# Side-chain chemistry at a minibinder interface with a fibronectin type-III domain-containing protein

The binder covers a surface of short strands and flanking loops on a fibronectin type-III domain-containing protein from Micromonosporaceae. This surface mixes nonpolar side chains with exposed backbone and a few polar groups. The binder, an 80-residue miniprotein, meets it with its own strands and loops.

Target sequence: MTEPVAHAAGQAGRQAAVQAVLEVRESTSTSVRLIWSEAAPRSEYEVDVDGKTIARTTATRARLIGLRPDRKYQVTIRSTAGYAARALAQSAPAGRPAANSWFVLKNSLTGGAADLYAARTANGTPLTLGSADGGSQQQWKLVPAGNDSFSLQSRATGKCVVPLGGNPVAGAPLVQGDCAAAGSERWKLFATDHGFSLRTSGGDLTAGVGEQRFGTARLLVLQRPEQARHQSWTAVPG

Starting binder sequence: MITAEEFIRRFLEEYADVGPNARSFREFLERYRDDFKVERLSDDSFLLIDRNGEELYVYLSEDGFLALRFRGRWLYYPGP

A model of the two together, with the target as the first chain:
Amino acid sequence: MTEPVAHAAGQAGRQAAVQAVLEVRESTSTSVRLIWSEAAPRSEYEVDVDGKTIARTTATRARLIGLRPDRKYQVTIRSTAGYAARALAQSAPAGRPAANSWFVLKNSLTGGAADLYAARTANGTPLTLGSADGGSQQQWKLVPAGNDSFSLQSRATGKCVVPLGGNPVAGAPLVQGDCAAAGSERWKLFATDHGFSLRTSGGDLTAGVGEQRFGTARLLVLQRPEQARHQSWTAVPG
Amino acid sequence: MITAEEFIRRFLEEYADVGPNARSFREFLERYRDDFKVERLSDDSFLLIDRNGEELYVYLSEDGFLALRFRGRWLYYPGP
């Protein structure tokens, strides 16, 4: 009497015993990468965050986006056959500077520092990207201006970052100007995957790296937000 | 009377090799000063309004750089 032909059934039984593993990697302030073990060939998975299904996929990996900074999320990957893989995902802190502290404003794509061109002091001096050099023309401070908004003030001149012409429109170069109450630009900070963005408080524009040159440097300009890395910044204590 | 569009074109052509700046713009504008209505906006900025009502925004810094805005486009020159 031979054993039953268990290979077909044994293959199914072995698959049903596969351990469910969920790994969380590459945490940023607003995203994490999820990688999980395959339940069975052609499985469909539900991705639950804090008890709510947010996606369905047949992949075994996904990028969870739109997280708040410095928060924990309970992630569960579910499939048929009793598969459930769970982990805590921790988003990174926003990395925004404290108000009234001097910092170098570094671009998340290039690593360049926001710089007053040629260390000039006049109103209308444009902001450009430069190699970090420790100079006061590359040091900035967020000065509270109400409603969770800030003026962005130069250490070198005491002047503030404003759009040229005083009207925040796409393409406008960022320059230094008087820190006036009405009509001066006030900035809000929003977390990004690689730091924070500087958004106009009265409009839907963000500070980014323009294609325009000024001398040998790139200008900083207002742009429509597009989640681009060059529209993201970090603050390094001055 | 020159239009703002033609004025800009001629200015950029005349100063292409030496580079436009605030000083060259002032010199060039003097030739056409009667062609425009001027509306002062600040110590460093004004509008040039041609006979058709088209506006050229001009910014001239003390440091000699020049910014122009025309039909929604920016031109920006660092100066000497």

At the outset, binder Tyr59, Trp74 and Tyr76 gather around target Leu164, while binder Asp63, Phe65 and Pro78 face a region that includes target Tyr117, Arg120 and Phe214. All structures and changes in binding described here come from computation, not experiment. Each mutant is compared with the working design, the best one up to that point.

## The binder's strands and adjoining loops

The first mutant combines Phe65 to Glu with Tyr77 to Val, and is inferior by the score. In the starting design, binder Phe65 rests against target Gly124, Pro126 and Phe214, whereas Tyr77 only grazes Phe214. The mutant cannot be placed reliably on the target. A carboxylate in these nonpolar surroundings is the likelier cause, although the paired edits cannot be separated.

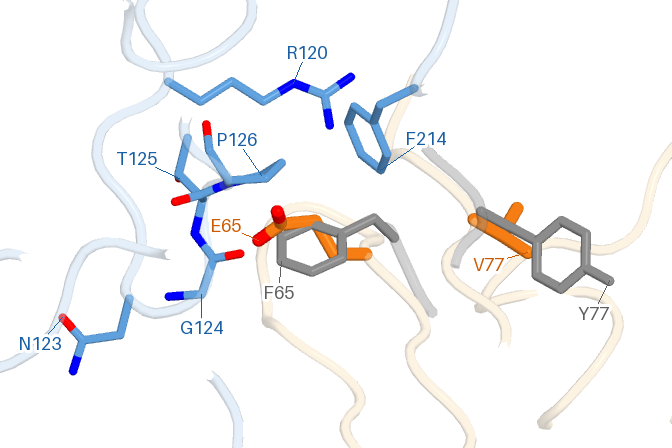
Phe65 to Glu and Tyr77 to Val, laid onto the earlier design's pose near target Gly124, Pro126 and Phe214, with old side chains gray, new ones orange and target residues blue. These views use one predicted model apiece and draw its polar contacts as dashes; the description keeps to bonds found in a majority of the models.

Asp63 to Glu together with Tyr76 to Leu is expected to hurt. Binder Asp63 lies against target Arg120, and Tyr76 reaches target Leu164, Pro173, Phe214 and Leu219. Although the edits preserve charge and hydrophobicity respectively, no dependable binding arrangement emerges. Side-chain length or shape may matter at either position.

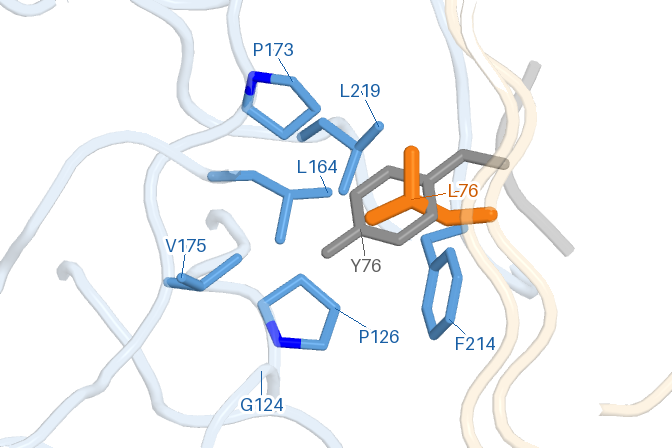
Tyr76 to Leu, with target Leu164, Pro173, Phe214 and Leu219.

Ser61 to Leu is superior by the score and enters the working design. The serine brushes target Asn123, while the leucine brushes target Leu164. Nearby, binder Tyr59 trades its contact with Leu164 for one with Gly165. Extra nonpolar surface beside a target leucine plausibly helps, but so light a contact is only a partial explanation.

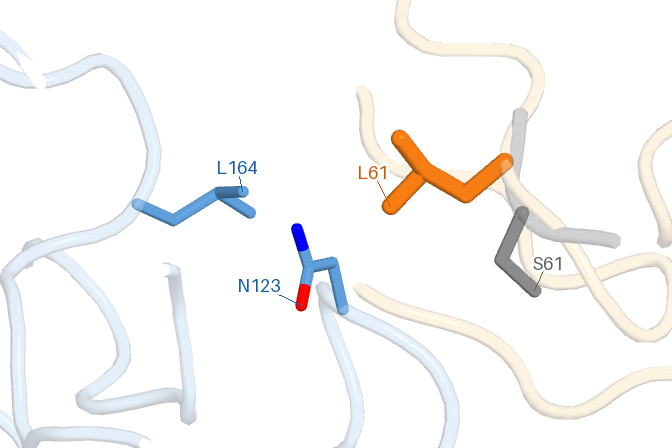
Ser61 to Leu, beside target Asn123 and Leu164.

With Pro78 to Lys, the mutant is far inferior by the score. The binder's proline sits in a loop against the rings of target Tyr117 and Phe214, and with lysine there the binder finds no convincing position. Proline offers a compact nonpolar surface and restrains the backbone, and a flexible, charged residue probably provides neither benefit.

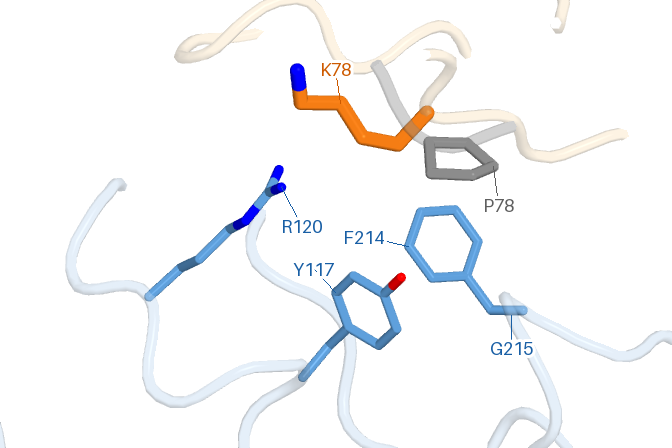
Pro78 to Lys, near target Tyr117, Arg120 and Phe214.

Asp63 to Met is expected to hurt. In the working design, the aspartate forms a salt bridge with target Arg120. Methionine still touches the arginine but cannot pair with its charge, which likely accounts for the decline, despite a firmer contact between binder Leu61 and target Leu164.

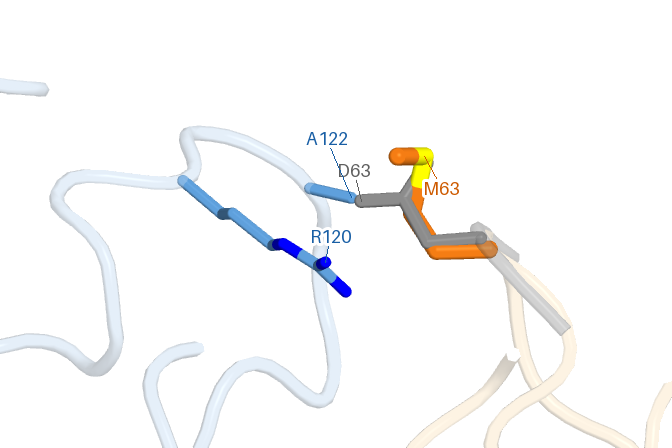
Asp63 to Met, with target Arg120 and Ala122.

Pairing Asn21 to Asp with Tyr77 to Phe is expected to help, and both edits are carried forward. Binder position 21 makes no consistent contact with the target in either form, and position 77 only skims target Phe214 with or without its hydroxyl. The contacts do not explain this gain.

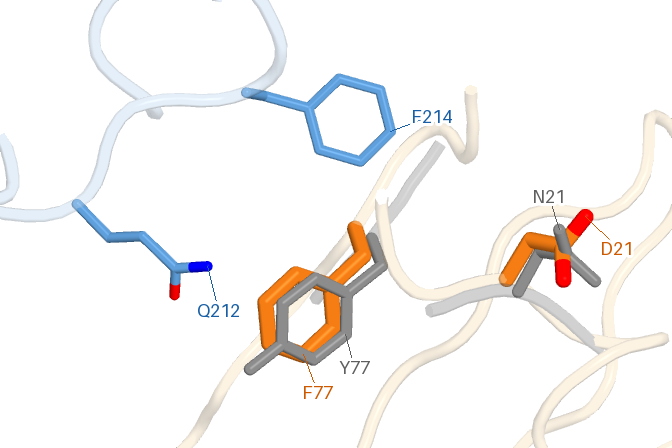
Tyr77 to Phe and Asn21 to Asp, with target Gln212 and Phe214.

## The surface around target Arg120 and Tyr117

The mutant carrying Asp63 to Tyr and Phe65 to Glu is far inferior by the score. In the working design, binder Asp63 pairs with target Arg120, and Phe65 lies against target Tyr117, Arg120, Pro126 and Phe214. The edits effectively swap the places of an acid and an aromatic ring, leaving the binder's placement uncertain. Their order along the surface appears to matter, though neither edit can be blamed alone.

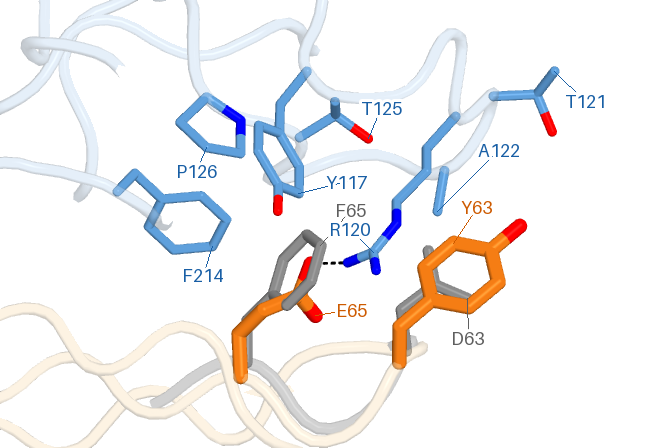
Phe65 to Glu and Asp63 to Tyr, with target Tyr117, Arg120, Pro126 and Phe214.

Pro78 to Glu is expected to hurt greatly. As with lysine, no reliable complex is predicted once the proline that meets target Tyr117 and Phe214 is gone. Since opposite charges fare alike, the loss of proline's shape and nonpolar character is a better explanation than the sign of the charge.

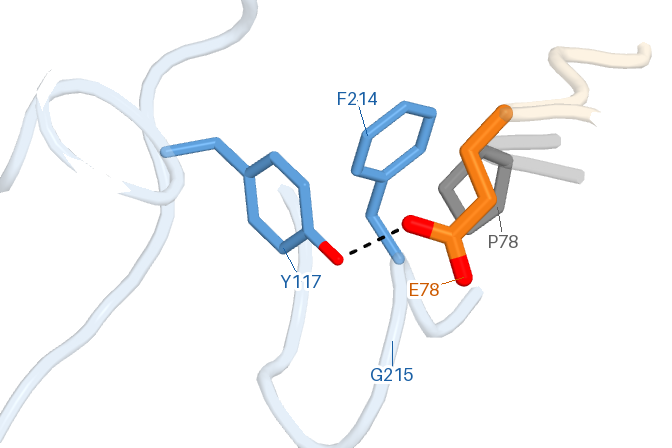
Pro78 to Glu, near target Tyr117, Phe214 and Gly215.

By the score, Asp63 to Trp is far inferior. The indole contacts target Tyr117, Arg120 and Pro126, but the salt bridge disappears. Binder Phe65 loses Tyr117 and Pro126, and binder Glu62 loses target Ala122. New contacts elsewhere, including a hydrogen bond from binder Tyr76 to the backbone of target Gly171, do not compensate. The tryptophan seems to take over surface that its neighbor already covers well.

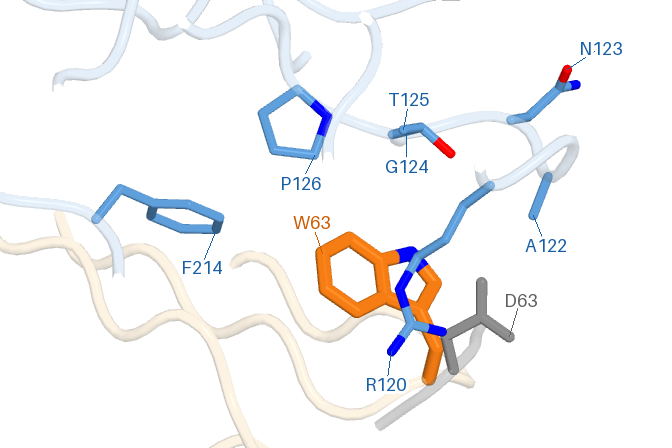
Asp63 to Trp, with target Arg120, Ala122, Pro126 and Phe214.

## The surface around target Leu164 and Pro173

Combining Asp63 to Glu with Ala67 to Trp is expected to hurt substantially. Binder Ala67 hardly reaches target Leu164, whereas tryptophan contacts target Pro126, Leu164, Pro173, Val175 and Phe214 and hydrogen-bonds to the backbone of Gly124. The binder shifts, however: Glu63 meets target Ala122 instead of pairing with Arg120, and Phe65 leaves target Tyr117 and Pro126 for Ala122 and Thr125. The bulky ring may push the binder out of register, but the longer acid could also contribute.

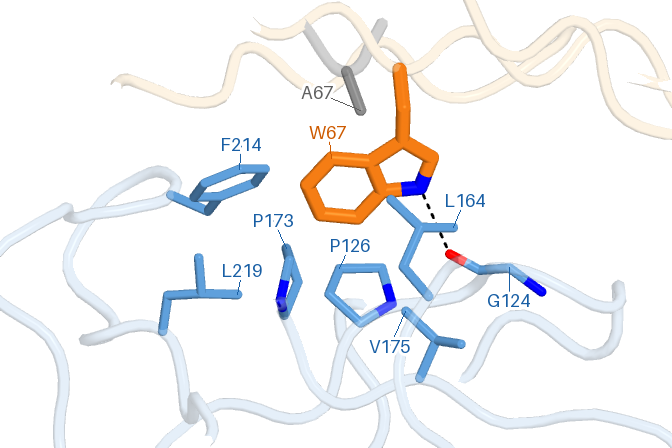
Ala67 to Trp, among target Gly124, Pro126, Leu164, Pro173, Val175 and Phe214.

Trp74 to Gly makes the mutant far inferior by the score. The binder's tryptophan spans target Leu164, Gly171, Ala172 and Pro173, and without it the binder has no well-defined position. A broad, flat ring suits this stretch of small residues and exposed backbone. Glycine removes that cover and may also loosen the binder's strand.

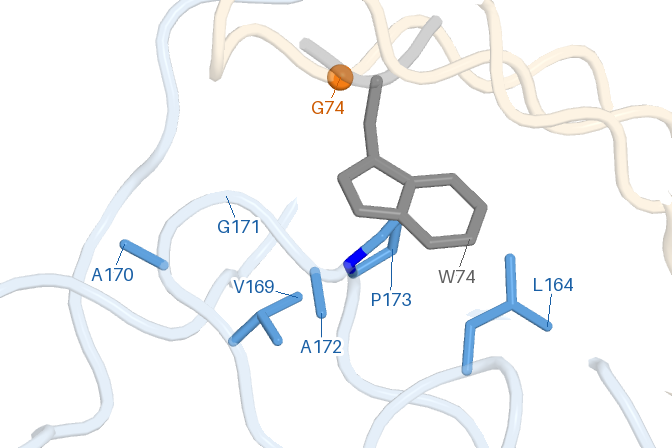
Trp74 to Gly, beside target Leu164, Gly171, Ala172 and Pro173.

Tyr59 to Leu with Phe65 to Leu is expected to hurt severely. Binder Tyr59 lies against target Gly165, while Phe65 covers the patch containing target Tyr117, Pro126 and Phe214. With both rings replaced, the predicted placement becomes unreliable. Hydrophobicity alone thus seems insufficient for at least one of these positions.

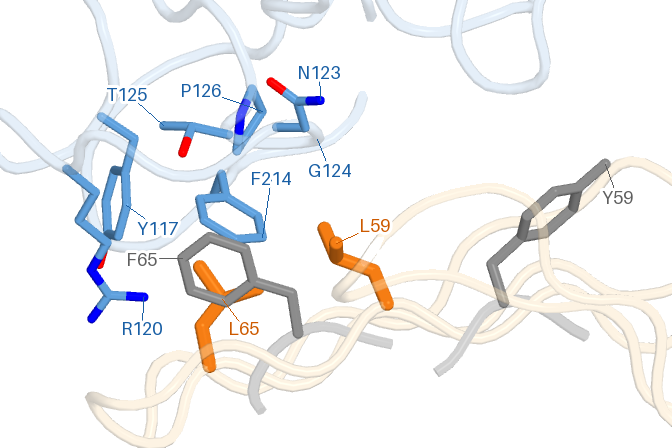
Phe65 to Leu and Tyr59 to Leu, with target Tyr117, Arg120, Pro126 and Phe214.

On its own, Tyr59 to Ser is also far inferior by the score. Serine keeps a hydroxyl but makes no lasting contact with the target, so the contact with target Gly165 is lost, although binder Phe65 gains target Thr125. The ring's reach and flat face are probably what count, consistent with the preceding leucine mutant.

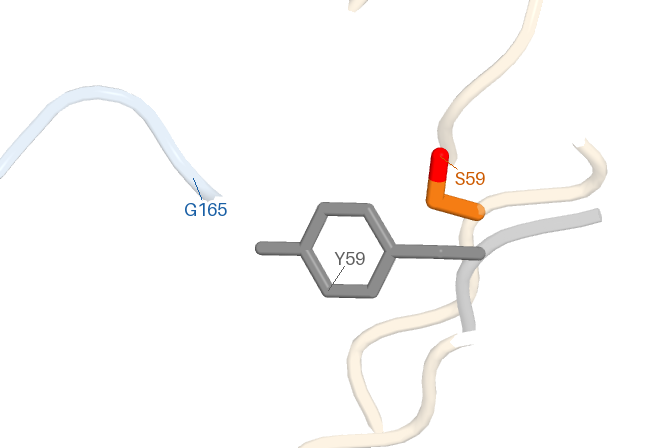
Tyr59 to Ser, near target Gly165.

## The patch bordered by target Phe214 and Leu219

Tyr76 to Met, accompanied by Phe77 to Tyr, is expected to help greatly. This mutant becomes the working design, with the original tyrosine restored at position 77. Methionine gives up Tyr76's hydrogen bond to the backbone of target Gly124, but keeps its contacts with target Pro126, Leu164, Pro173, Phe214 and Leu219 and its main-chain hydrogen bond to target Gln212. Binder Tyr77 lightly touches Gln212 and Phe214, while binder Tyr59 gains target Leu164 and Leu61 gains target Gly124.

An unbranched, flexible side chain may fit this nonpolar patch better than a rigid ring or the branched leucine tried earlier, allowing its neighbors to settle closer. The two edits share the credit, however, as neither is tested alone on this background.

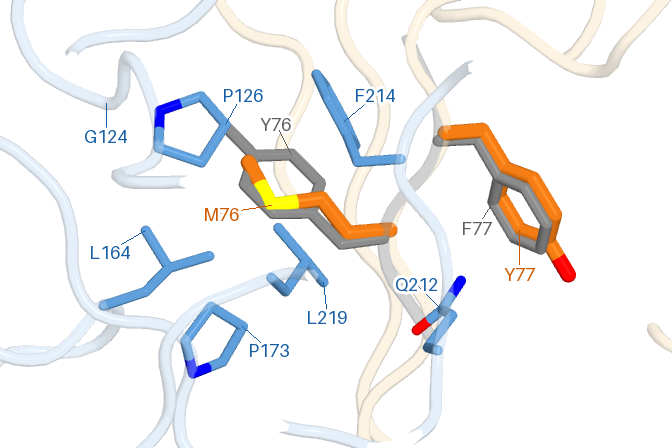
Tyr76 to Met and Phe77 to Tyr, with target Pro126, Leu164, Pro173, Gln212, Phe214 and Leu219.

Met76 to Gln is expected to hurt badly. Glutamine is similar in length and flexibility, but brings a polar amide to the place where methionine meets target Pro126, Leu164, Pro173, Phe214 and Leu219. No trustworthy arrangement results, probably because burying the amide costs hydrogen bonds to water that these side chains cannot replace.

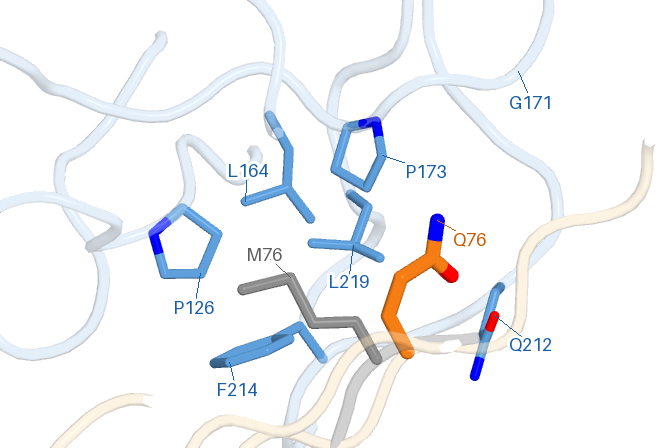
Met76 to Gln, among target Pro126, Leu164, Pro173, Phe214 and Leu219.

## What the target wants from a binder

The best design overall carries Asn21 to Asp, Ser61 to Leu and Tyr76 to Met. It is far superior to the starting design by the score, and its interface is predicted with confidence.

Final binder sequence: MITAEEFIRRFLEEYADVGPDARSFREFLERYRDDFKVERLSDDSFLLIDRNGEELYVYLLEDGFLALRFRGRWLMYPGP

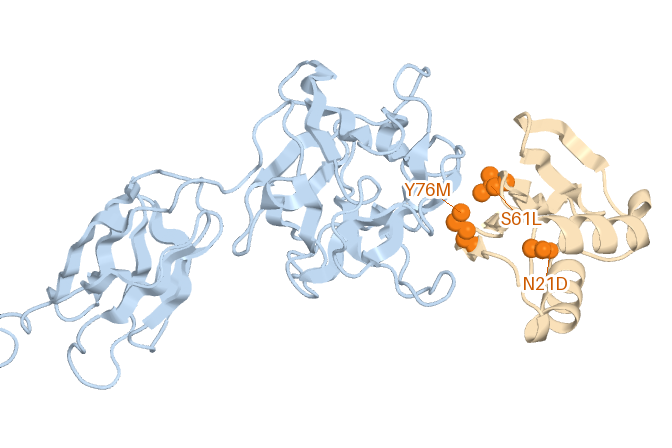
The whole final complex, with the target pale blue, the binder pale orange and side chains that differ from the start shown as orange spheres.

The predictions favor a largely nonpolar binder face with a charge pair at its edge. Binder position 76 suits a flexible hydrophobic side chain, methionine, in the patch between target Leu164 and Phe214. Around it, they favor Trp74 over target Gly171 to Pro173, Tyr59 against target Leu164 and Gly165, Leu61 near target Gly124, and Pro78 against target Tyr117 and Phe214. Phenylalanine appears to suit binder position 65, though it is only ever replaced alongside another edit. At binder position 63, the short acid Asp, paired with target Arg120, is preferred to every alternative tried.

The predictions argue against an amide at binder position 76, either charge at 78, small residues at 59 or 74 and, less certainly, an acid at 65. They also disfavor tryptophan at 63 and possibly at 67, where new contacts come at the expense of established ones.